Nanobody variants against a cold shock domain-containing protein

The target was a cold shock domain-containing protein from Campylobacterales: MTGQVIAFDNETNEGWILGKNNKKYSFHIGEWLSECKIVVGQKIYYEIEEDEARNIQVYKAIFSFRVDVCVVE

The starting nanobody, numbered sequentially along the chain, was: EVQLLESGGGEVQPGGSLRLSCAASGFTLSGYSSSWYRQAPGKQREWVSHIISESNIMYAESVKGRFTISRDNAKNTLYLQMSSLRAEDTAVYYCARPREVSGRLYKVWGQGTLVTVKP

Folding the sequences together gives this model.
């Protein structure tokens, strides 16, 4: 599934994404698998398990013909 | 074949220190995030620390200030330096890192290394 980061809380180490299905899912930092810094607006792939986002990765090097860009702060 | 091998666990007195290592084979640590988790007897696995990059590191509140995550990309090894250890830190410690399968990333776990903090 695809979507984007909409929030991240450094105190709880939890964040939220908005899927292209227009649904929101939470995630814990441990599900963030890419080397990009977590920033609002970052485009991601993710999986849903028990209404949470898991195995989160940014669009980059995974699909060589896609725009694979970490959002710069 | 991707393998993660944790080492460095053992018995220690309260207030003591240990350094855990997680050697990776089959993939490099650079280019992906890595983490430490732990599981105490009878409890669920809990997150301990996460490293996205050398300047972007997170810790669980219960270990902040006592544990330090680091990695050595040349040795393909993840570390957890633990100090001021307490009885509640007793657990099997696991490292986790992404494995790429068909363009998708999935978390992979090591076998674990036991840390026992004796009262």

Nothing was measured in the laboratory, and all structures and effects on binding are a model's predictions.

The first mutant changed proline 98 to leucine in the binder's CDR3, and it came out far behind the starting sequence in the prediction. Pro98 had rested against the target's Leu33. Leucine is also hydrophobic but reaches farther, so it may have crowded that residue, although the mutant could not be placed reliably enough to tell.

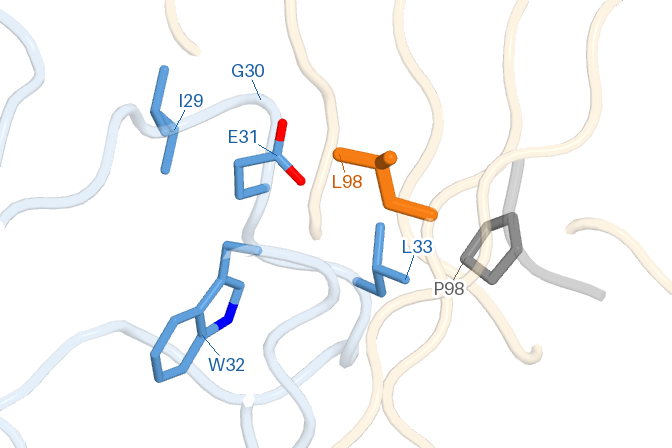
Proline 98 to leucine, overlaid on the parent pose near target Ile29 to Leu33, with the old side chain gray, the new one orange and target residues blue. Only one of the repeated predictions is pictured each time, with dashes for its possible hydrogen bonds; a bond that most other predictions lack is treated as absent in the text.

Arginine 104 to serine and leucine 105 to serine, made together in CDR3, were strongly disfavored by the calculation. In the parent sequence, Arg104 lay against target Tyr45, while Leu105 touched target Leu33 and Gln57 and hydrogen-bonded to the latter through its backbone. No dependable complex emerged with the two small polar residues, and neither replacement could be blamed separately.

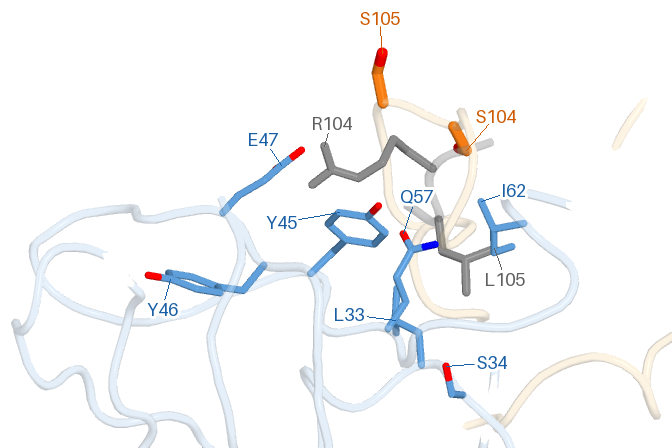
Arginine 104 and leucine 105 to serine, overlaid on the parent pose near target Leu33, Tyr45 and Gln57.

Changing tyrosine 106 to histidine in CDR3 left the prediction about level, and the parent sequence was retained. The tyrosine had made a hydrogen bond to target Glu47, whereas the shorter histidine only grazed Leu33, Glu47 and Asn55. A salt bridge appeared between binder Glu100 and target Lys60 and may have offset the loss.

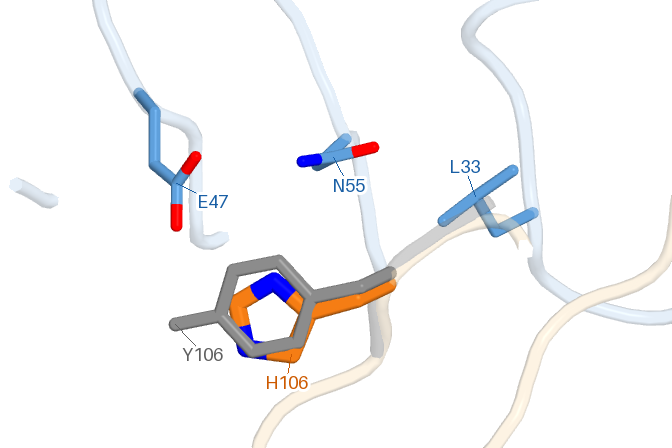
Tyrosine 106 to histidine, with target Leu33, Glu47 and Asn55.

With leucine 105 to alanine in CDR3, the mutant came out ahead in the prediction and became the parent sequence. Alanine gave up the leucine's packing against target Leu33 and Gln57 but kept the backbone hydrogen bond to Gln57. Elsewhere, the backbone of binder Gly31 gained a hydrogen bond to target Glu35. Position 105 apparently contributed more through its main chain than through a bulky side chain.

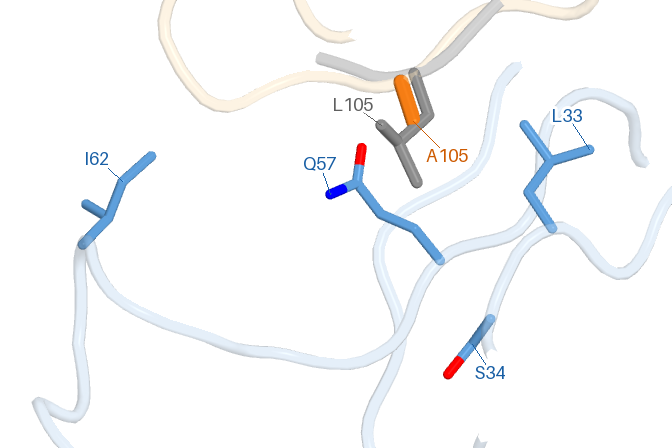
Leucine 105 to alanine, with target Leu33, Ser34, Gln57 and Ile62.

In CDR2, isoleucine 52 to histidine fell far behind the new parent sequence in the prediction. Ile52 had nestled against Trp32, Glu35 and Ile38 in a target loop. The model found no trustworthy arrangement for the mutant, plausibly because a flat, polar ring was a poor substitute for branched hydrocarbon beside the target's tryptophan and isoleucine.

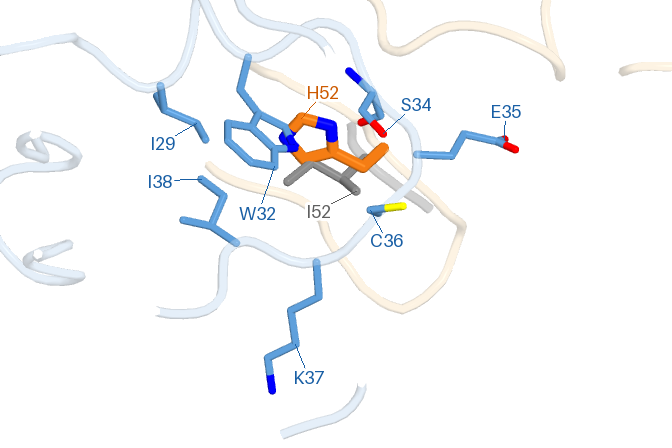
Isoleucine 52 to histidine, overlaid on the parent pose near target Trp32, Glu35 and Ile38.

Tyrosine 106 to histidine was tried again, now alongside Ala105, and was heavily disfavored by the calculation. Here Tyr106 had both packed against target Glu47 and hydrogen-bonded to it, and the mutant's placement was uncertain. The same replacement had been neutral beside Leu105, so the loop may have relied more on its tyrosine once the leucine was gone. Tolerance in one background need not carry over to another.

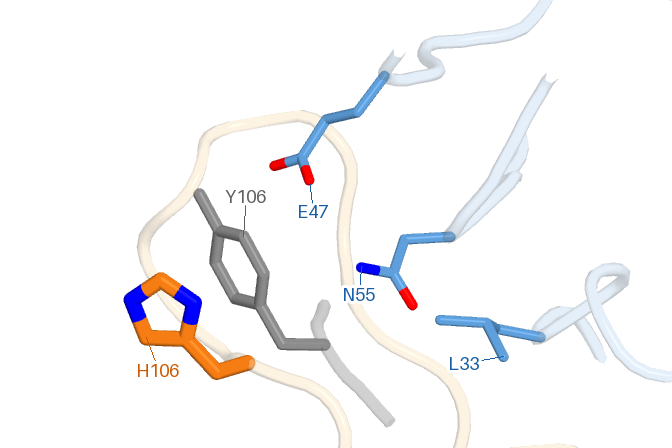
Tyrosine 106 to histidine, overlaid on the parent pose near target Leu33, Glu47 and Asn55.

Serine 33 to arginine, in CDR1, put the mutant far behind in the prediction. The binder's Ser33 had hydrogen-bonded to the backbone of target Trp32 and Leu33, and it also lay against Leu33 and paired with it main chain to main chain. So close an approach probably left little room for arginine, which yielded no credible complex.

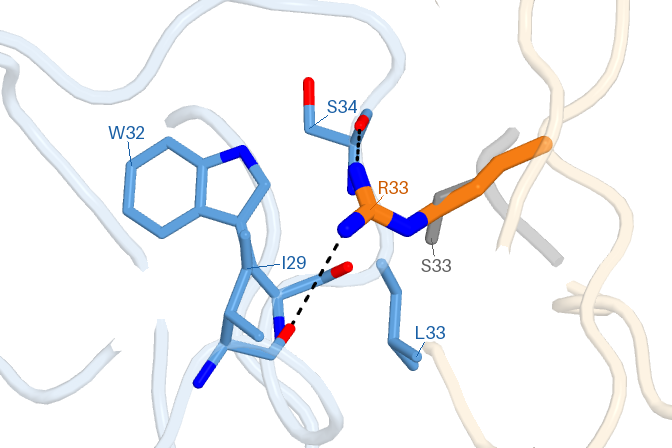
Serine 33 to arginine, with target Ile29, Trp32, Leu33 and Ser34.

A mutant carrying tyrosine 106 to tryptophan was strongly disfavored by the calculation. The replacement removed the hydroxyl suited to bonding with target Glu47 and introduced a larger ring system. Either could have mattered, and the modelled complex was too uncertain to distinguish them. Aromatic character alone was evidently insufficient.

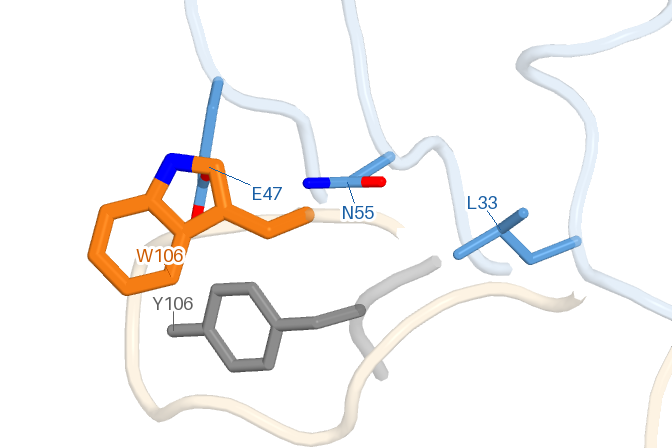
Tyrosine 106 to tryptophan, overlaid on the parent pose near target Leu33, Glu47 and Asn55.

The CDR3 pair of arginine 104 to tyrosine and lysine 107 to aspartate came out far behind in the prediction. Arg104 had leaned on target Tyr45. Lys107 had formed a salt bridge with target Glu31, packed against Leu33 and bonded to Asn55 through its backbone. Aspartate would set a negative charge near Glu31, a likely penalty, but the binding geometry was unresolved and the replacement at 104 may also have contributed.

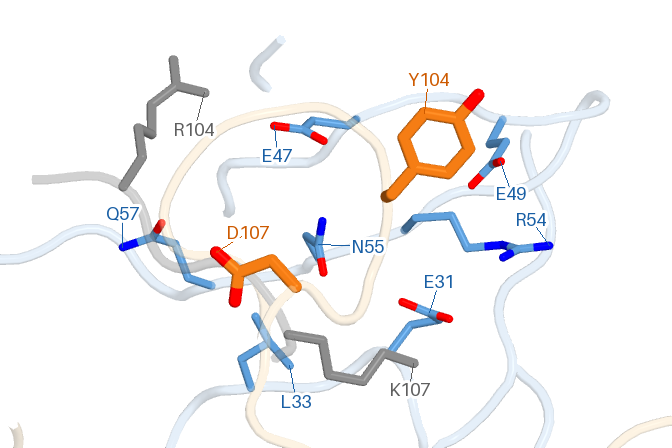
Arginine 104 to tyrosine and lysine 107 to aspartate, overlaid on the parent pose near target Glu31, Leu33, Glu47 and Asn55.

Glycine 31 to tyrosine in CDR1, combined with serine 102 to alanine in CDR3, was disfavored by a wide margin in the calculation. The backbone of Gly31 had bonded to target Glu35, while Ser102 had no lasting contact with the target. The mutant could not be positioned with confidence. Losing glycine's conformational freedom may have disturbed CDR1, though an effect on the shape of CDR3 could not be excluded.

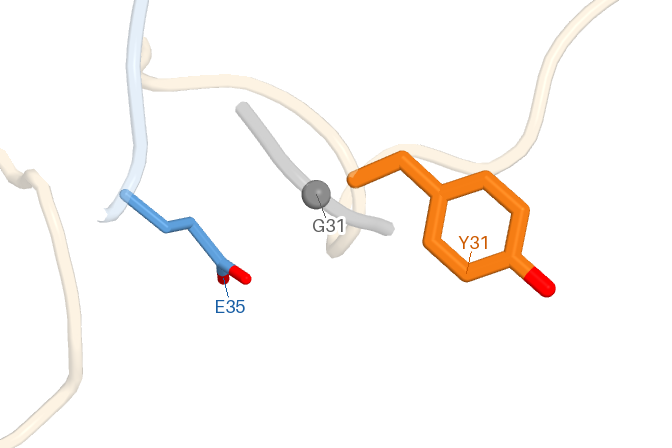
Glycine 31 to tyrosine, overlaid on the parent pose near target Glu35.

Serine 33 to proline left the binder far behind the parent sequence in the prediction, without a reliable fit to the target. Proline has neither a hydroxyl nor a backbone amide hydrogen, and it constrains the main chain. Although compact, it probably could not reproduce the serine's hydrogen bonds to the backbone of target Trp32 and Leu33.

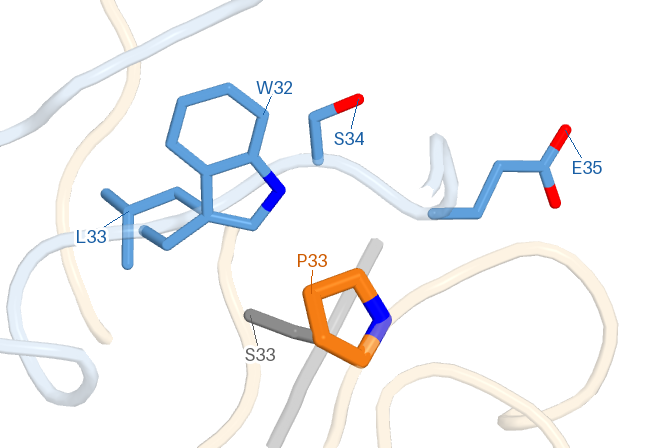
Serine 33 to proline, with target Trp32, Leu33, Ser34 and Glu35.

Histidine 50 to isoleucine, in CDR2, was favored by the calculation and joined Ala105 in the parent sequence. His50 had hydrogen-bonded to the backbone of target Ile29 and Trp32 and packed against Ile29 and Gly30. Isoleucine kept only the contact with Ile29, while binder Tyr37 gained a hydrogen bond to the backbone of target Gly30. An aliphatic partner may have suited Ile29 better, since a buried polar group must repay the cost of shedding water.

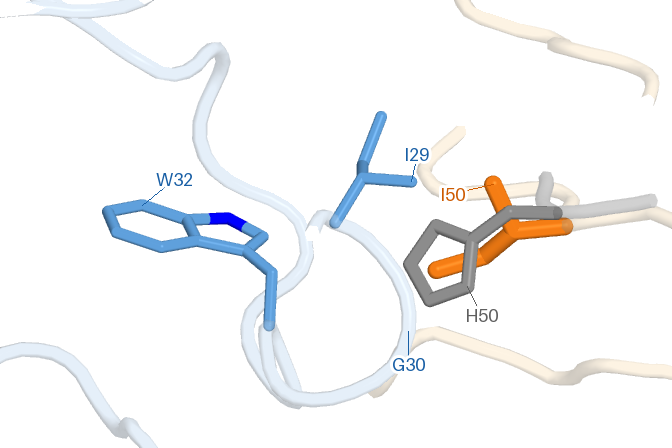
Histidine 50 to isoleucine, with target Ile29, Gly30 and Trp32.

When glycine 31 to aspartate was paired with tyrosine 106 to isoleucine, the mutant fell far behind in the prediction and had no well-defined position on the target. By this stage Gly31 only brushed target Glu35, and Tyr106 only brushed Leu33 and Asn55, so lost contacts explained little. Repulsion between aspartate and Glu35 was one possibility, and a change in the shape of either loop was another.

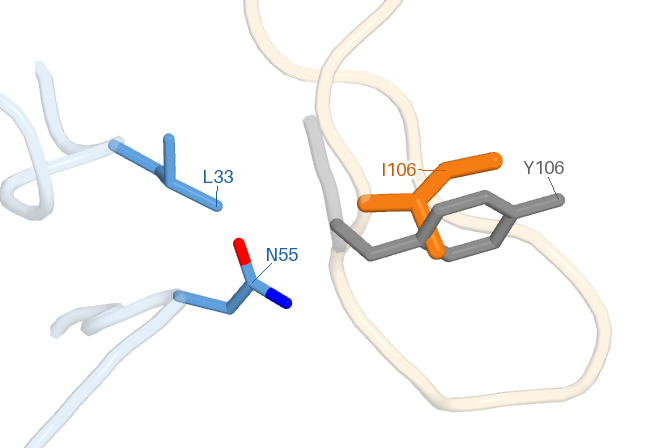
Tyrosine 106 to isoleucine, with target Leu33 and Asn55.

On its own, arginine 104 to histidine was strongly disfavored by the calculation. Arg104 had made only glancing contact with target Tyr45, Glu47 and Gln57. Histidine held no persistent contact, and the binder shifted on the target. Such light contacts did not account for so large an effect, although arginine's positive charge may have complemented the acidic surface around Glu47.

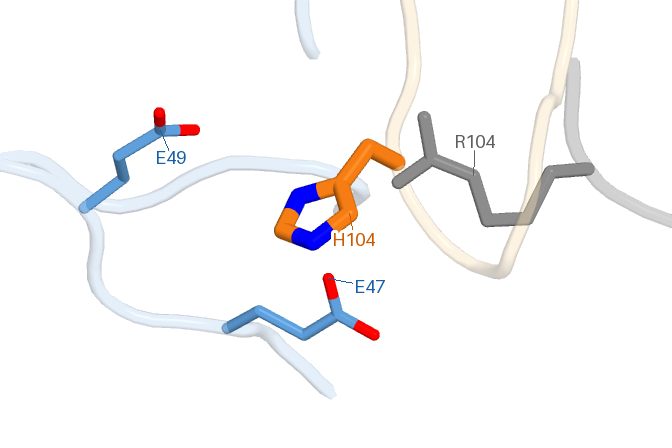
Arginine 104 to histidine, with the parent binder overlaid on the mutant pose near target Glu47 and Glu49.

Asparagine 56 to threonine in CDR2 and lysine 107 to isoleucine in CDR3 together came out far behind in the prediction. Asn56 had scarcely reached target Lys37, whereas Lys107 still held its salt bridge to Glu31 and its contacts with Leu33 and Asn55. Loss of the charge pair seemed the likelier cause, but the replacements were not separated and no convincing complex was obtained.

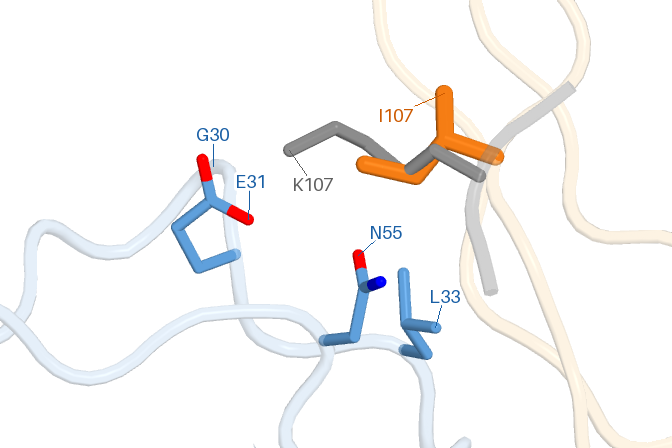
Lysine 107 to isoleucine, with target Gly30, Glu31, Leu33 and Asn55.

Proline 98 to alanine and tyrosine 106 to phenylalanine, both in CDR3, came out ahead in the prediction and were carried into the parent sequence. Ala98 lay against target Leu33 as proline had, and Phe106 skimmed Leu33 and Asn55 as tyrosine had. The visible gain was in CDR1, where binder Tyr32 now packed against Leu33. The slightly smaller residues may have let the loops close around that leucine, though neither could be credited alone.

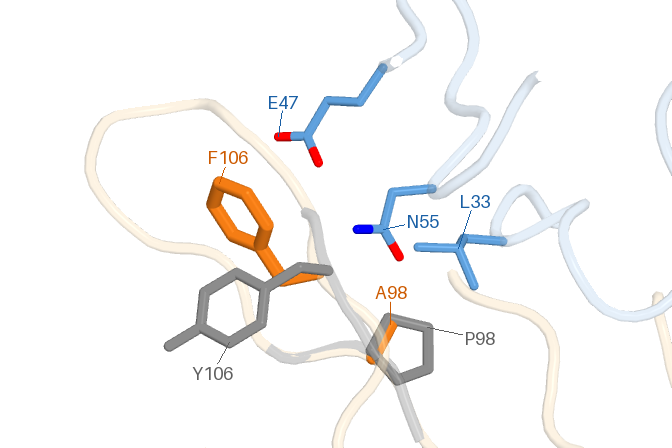
Proline 98 to alanine and tyrosine 106 to phenylalanine, with target Leu33, Glu47 and Asn55.

Alanine 105 to leucine, which restored the starting residue, was disfavored by the calculation. Leucine kept the contacts with target Gln57 and reached Leu33 again, but binder Tyr32 lost its own contact with Leu33. The two side chains may have competed for the same part of the target. Alanine was thus preferred to leucine in both backgrounds tested.

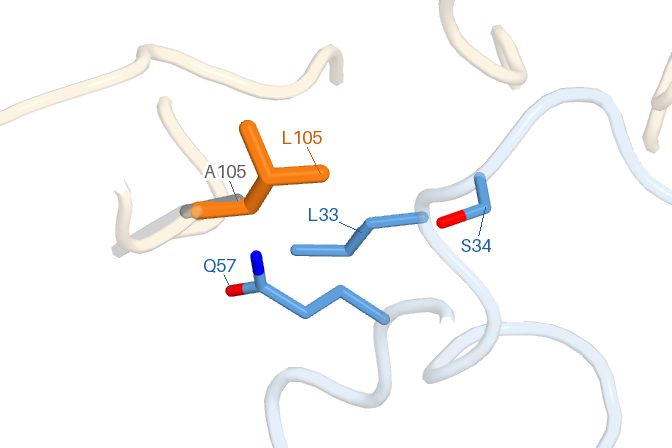
Alanine 105 to leucine, with target Leu33, Ser34 and Gln57.

With serine 33 to phenylalanine, the mutant landed far behind in the prediction and its placement was doubtful. The serine had still been bonded to the backbone of target Trp32 and Leu33. A phenyl ring offers no equivalent hydrogen bond and needs much more space. Together with arginine and proline, it suggested that this site called for a small polar residue with a free backbone amide.

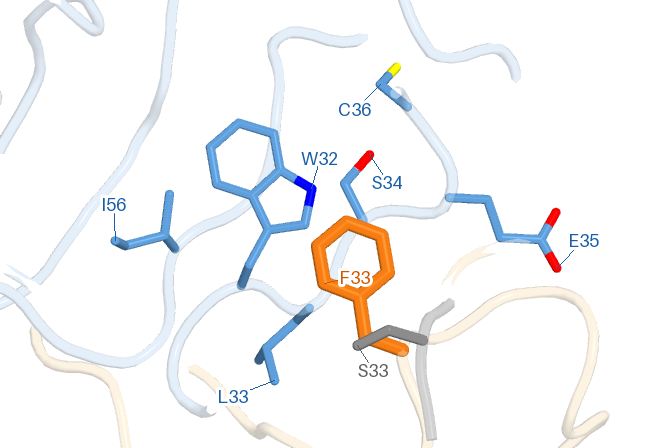
Serine 33 to phenylalanine, overlaid on the parent pose near target Trp32 to Cys36 and Ile56.

Serine 53 to tyrosine, in CDR2, was heavily disfavored by the calculation. Ser53 had only a marginal contact with target Glu35, whose loss would hardly explain the result, and the mutant gave no reliable structure of the complex. The large ring may have crowded the neighboring target loop or altered CDR2 itself.

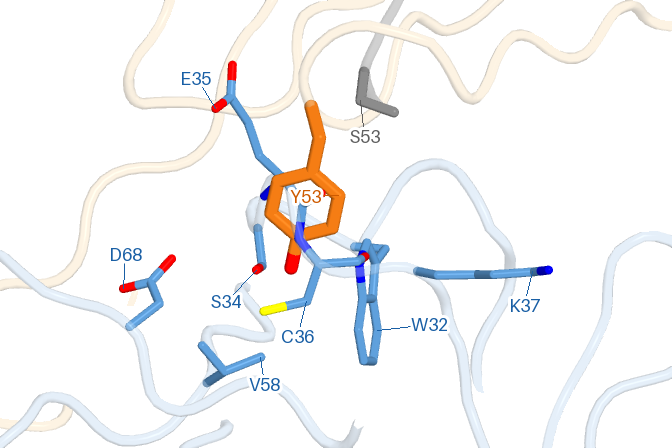
Serine 53 to tyrosine, overlaid on the parent pose near target Trp32 and Ser34 to Lys37.

The best design overall carried histidine 50 to isoleucine, proline 98 to alanine, leucine 105 to alanine and tyrosine 106 to phenylalanine. It came out far ahead of the start in the prediction, with a confidently modelled interface. Its sequence was: EVQLLESGGGEVQPGGSLRLSCAASGFTLSGYSSSWYRQAPGKQREWVSIIISESNIMYAESVKGRFTISRDNAKNTLYLQMSSLRAEDTAVYYCARAREVSGRAFKVWGQGTLVTVKP

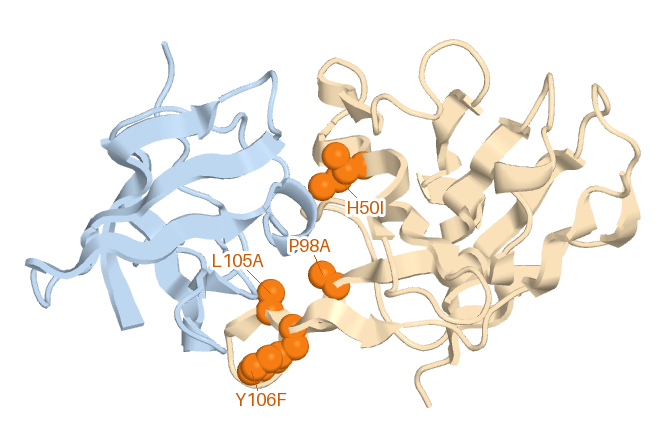
The final complex, with the target pale blue, the binder pale orange and the side chains that differ from the start as orange spheres.

The predictions favored a binder that covered two hydrophobic areas of the target. Target Leu33 was surrounded by binder Tyr32, Ser33, Ala98 and Lys107. Target Ile29 was covered by binder Trp47, Ile50, Ile52 and Met58, with Ile52 extending to target Trp32, Glu35 and Ile38. Polar contacts completed the interface. Binder Ser33 bonded to the target backbone, Lys107 paired with target Glu31 and bonded to Gly30 and Asn55, and the backbones of binder Gly103 and Ala105 engaged target Gln57. Binder Arg71 and Glu100 formed salt bridges with target Glu35 and Arg66, respectively, though neither position was varied.

The side chains favored by the calculation were serine at 33, isoleucine over histidine at 50 and 52, alanine over leucine at 105, and alanine at 98 together with phenylalanine at 106. It also favored keeping arginine at 104 and, on the evidence of double mutants only, lysine at 107. For predicted binding, the things to avoid were added bulk at 33, 53, 98 and 106, proline at 33, histidine at 106 when beside Ala105, and the loss of either of those two positive charges in CDR3.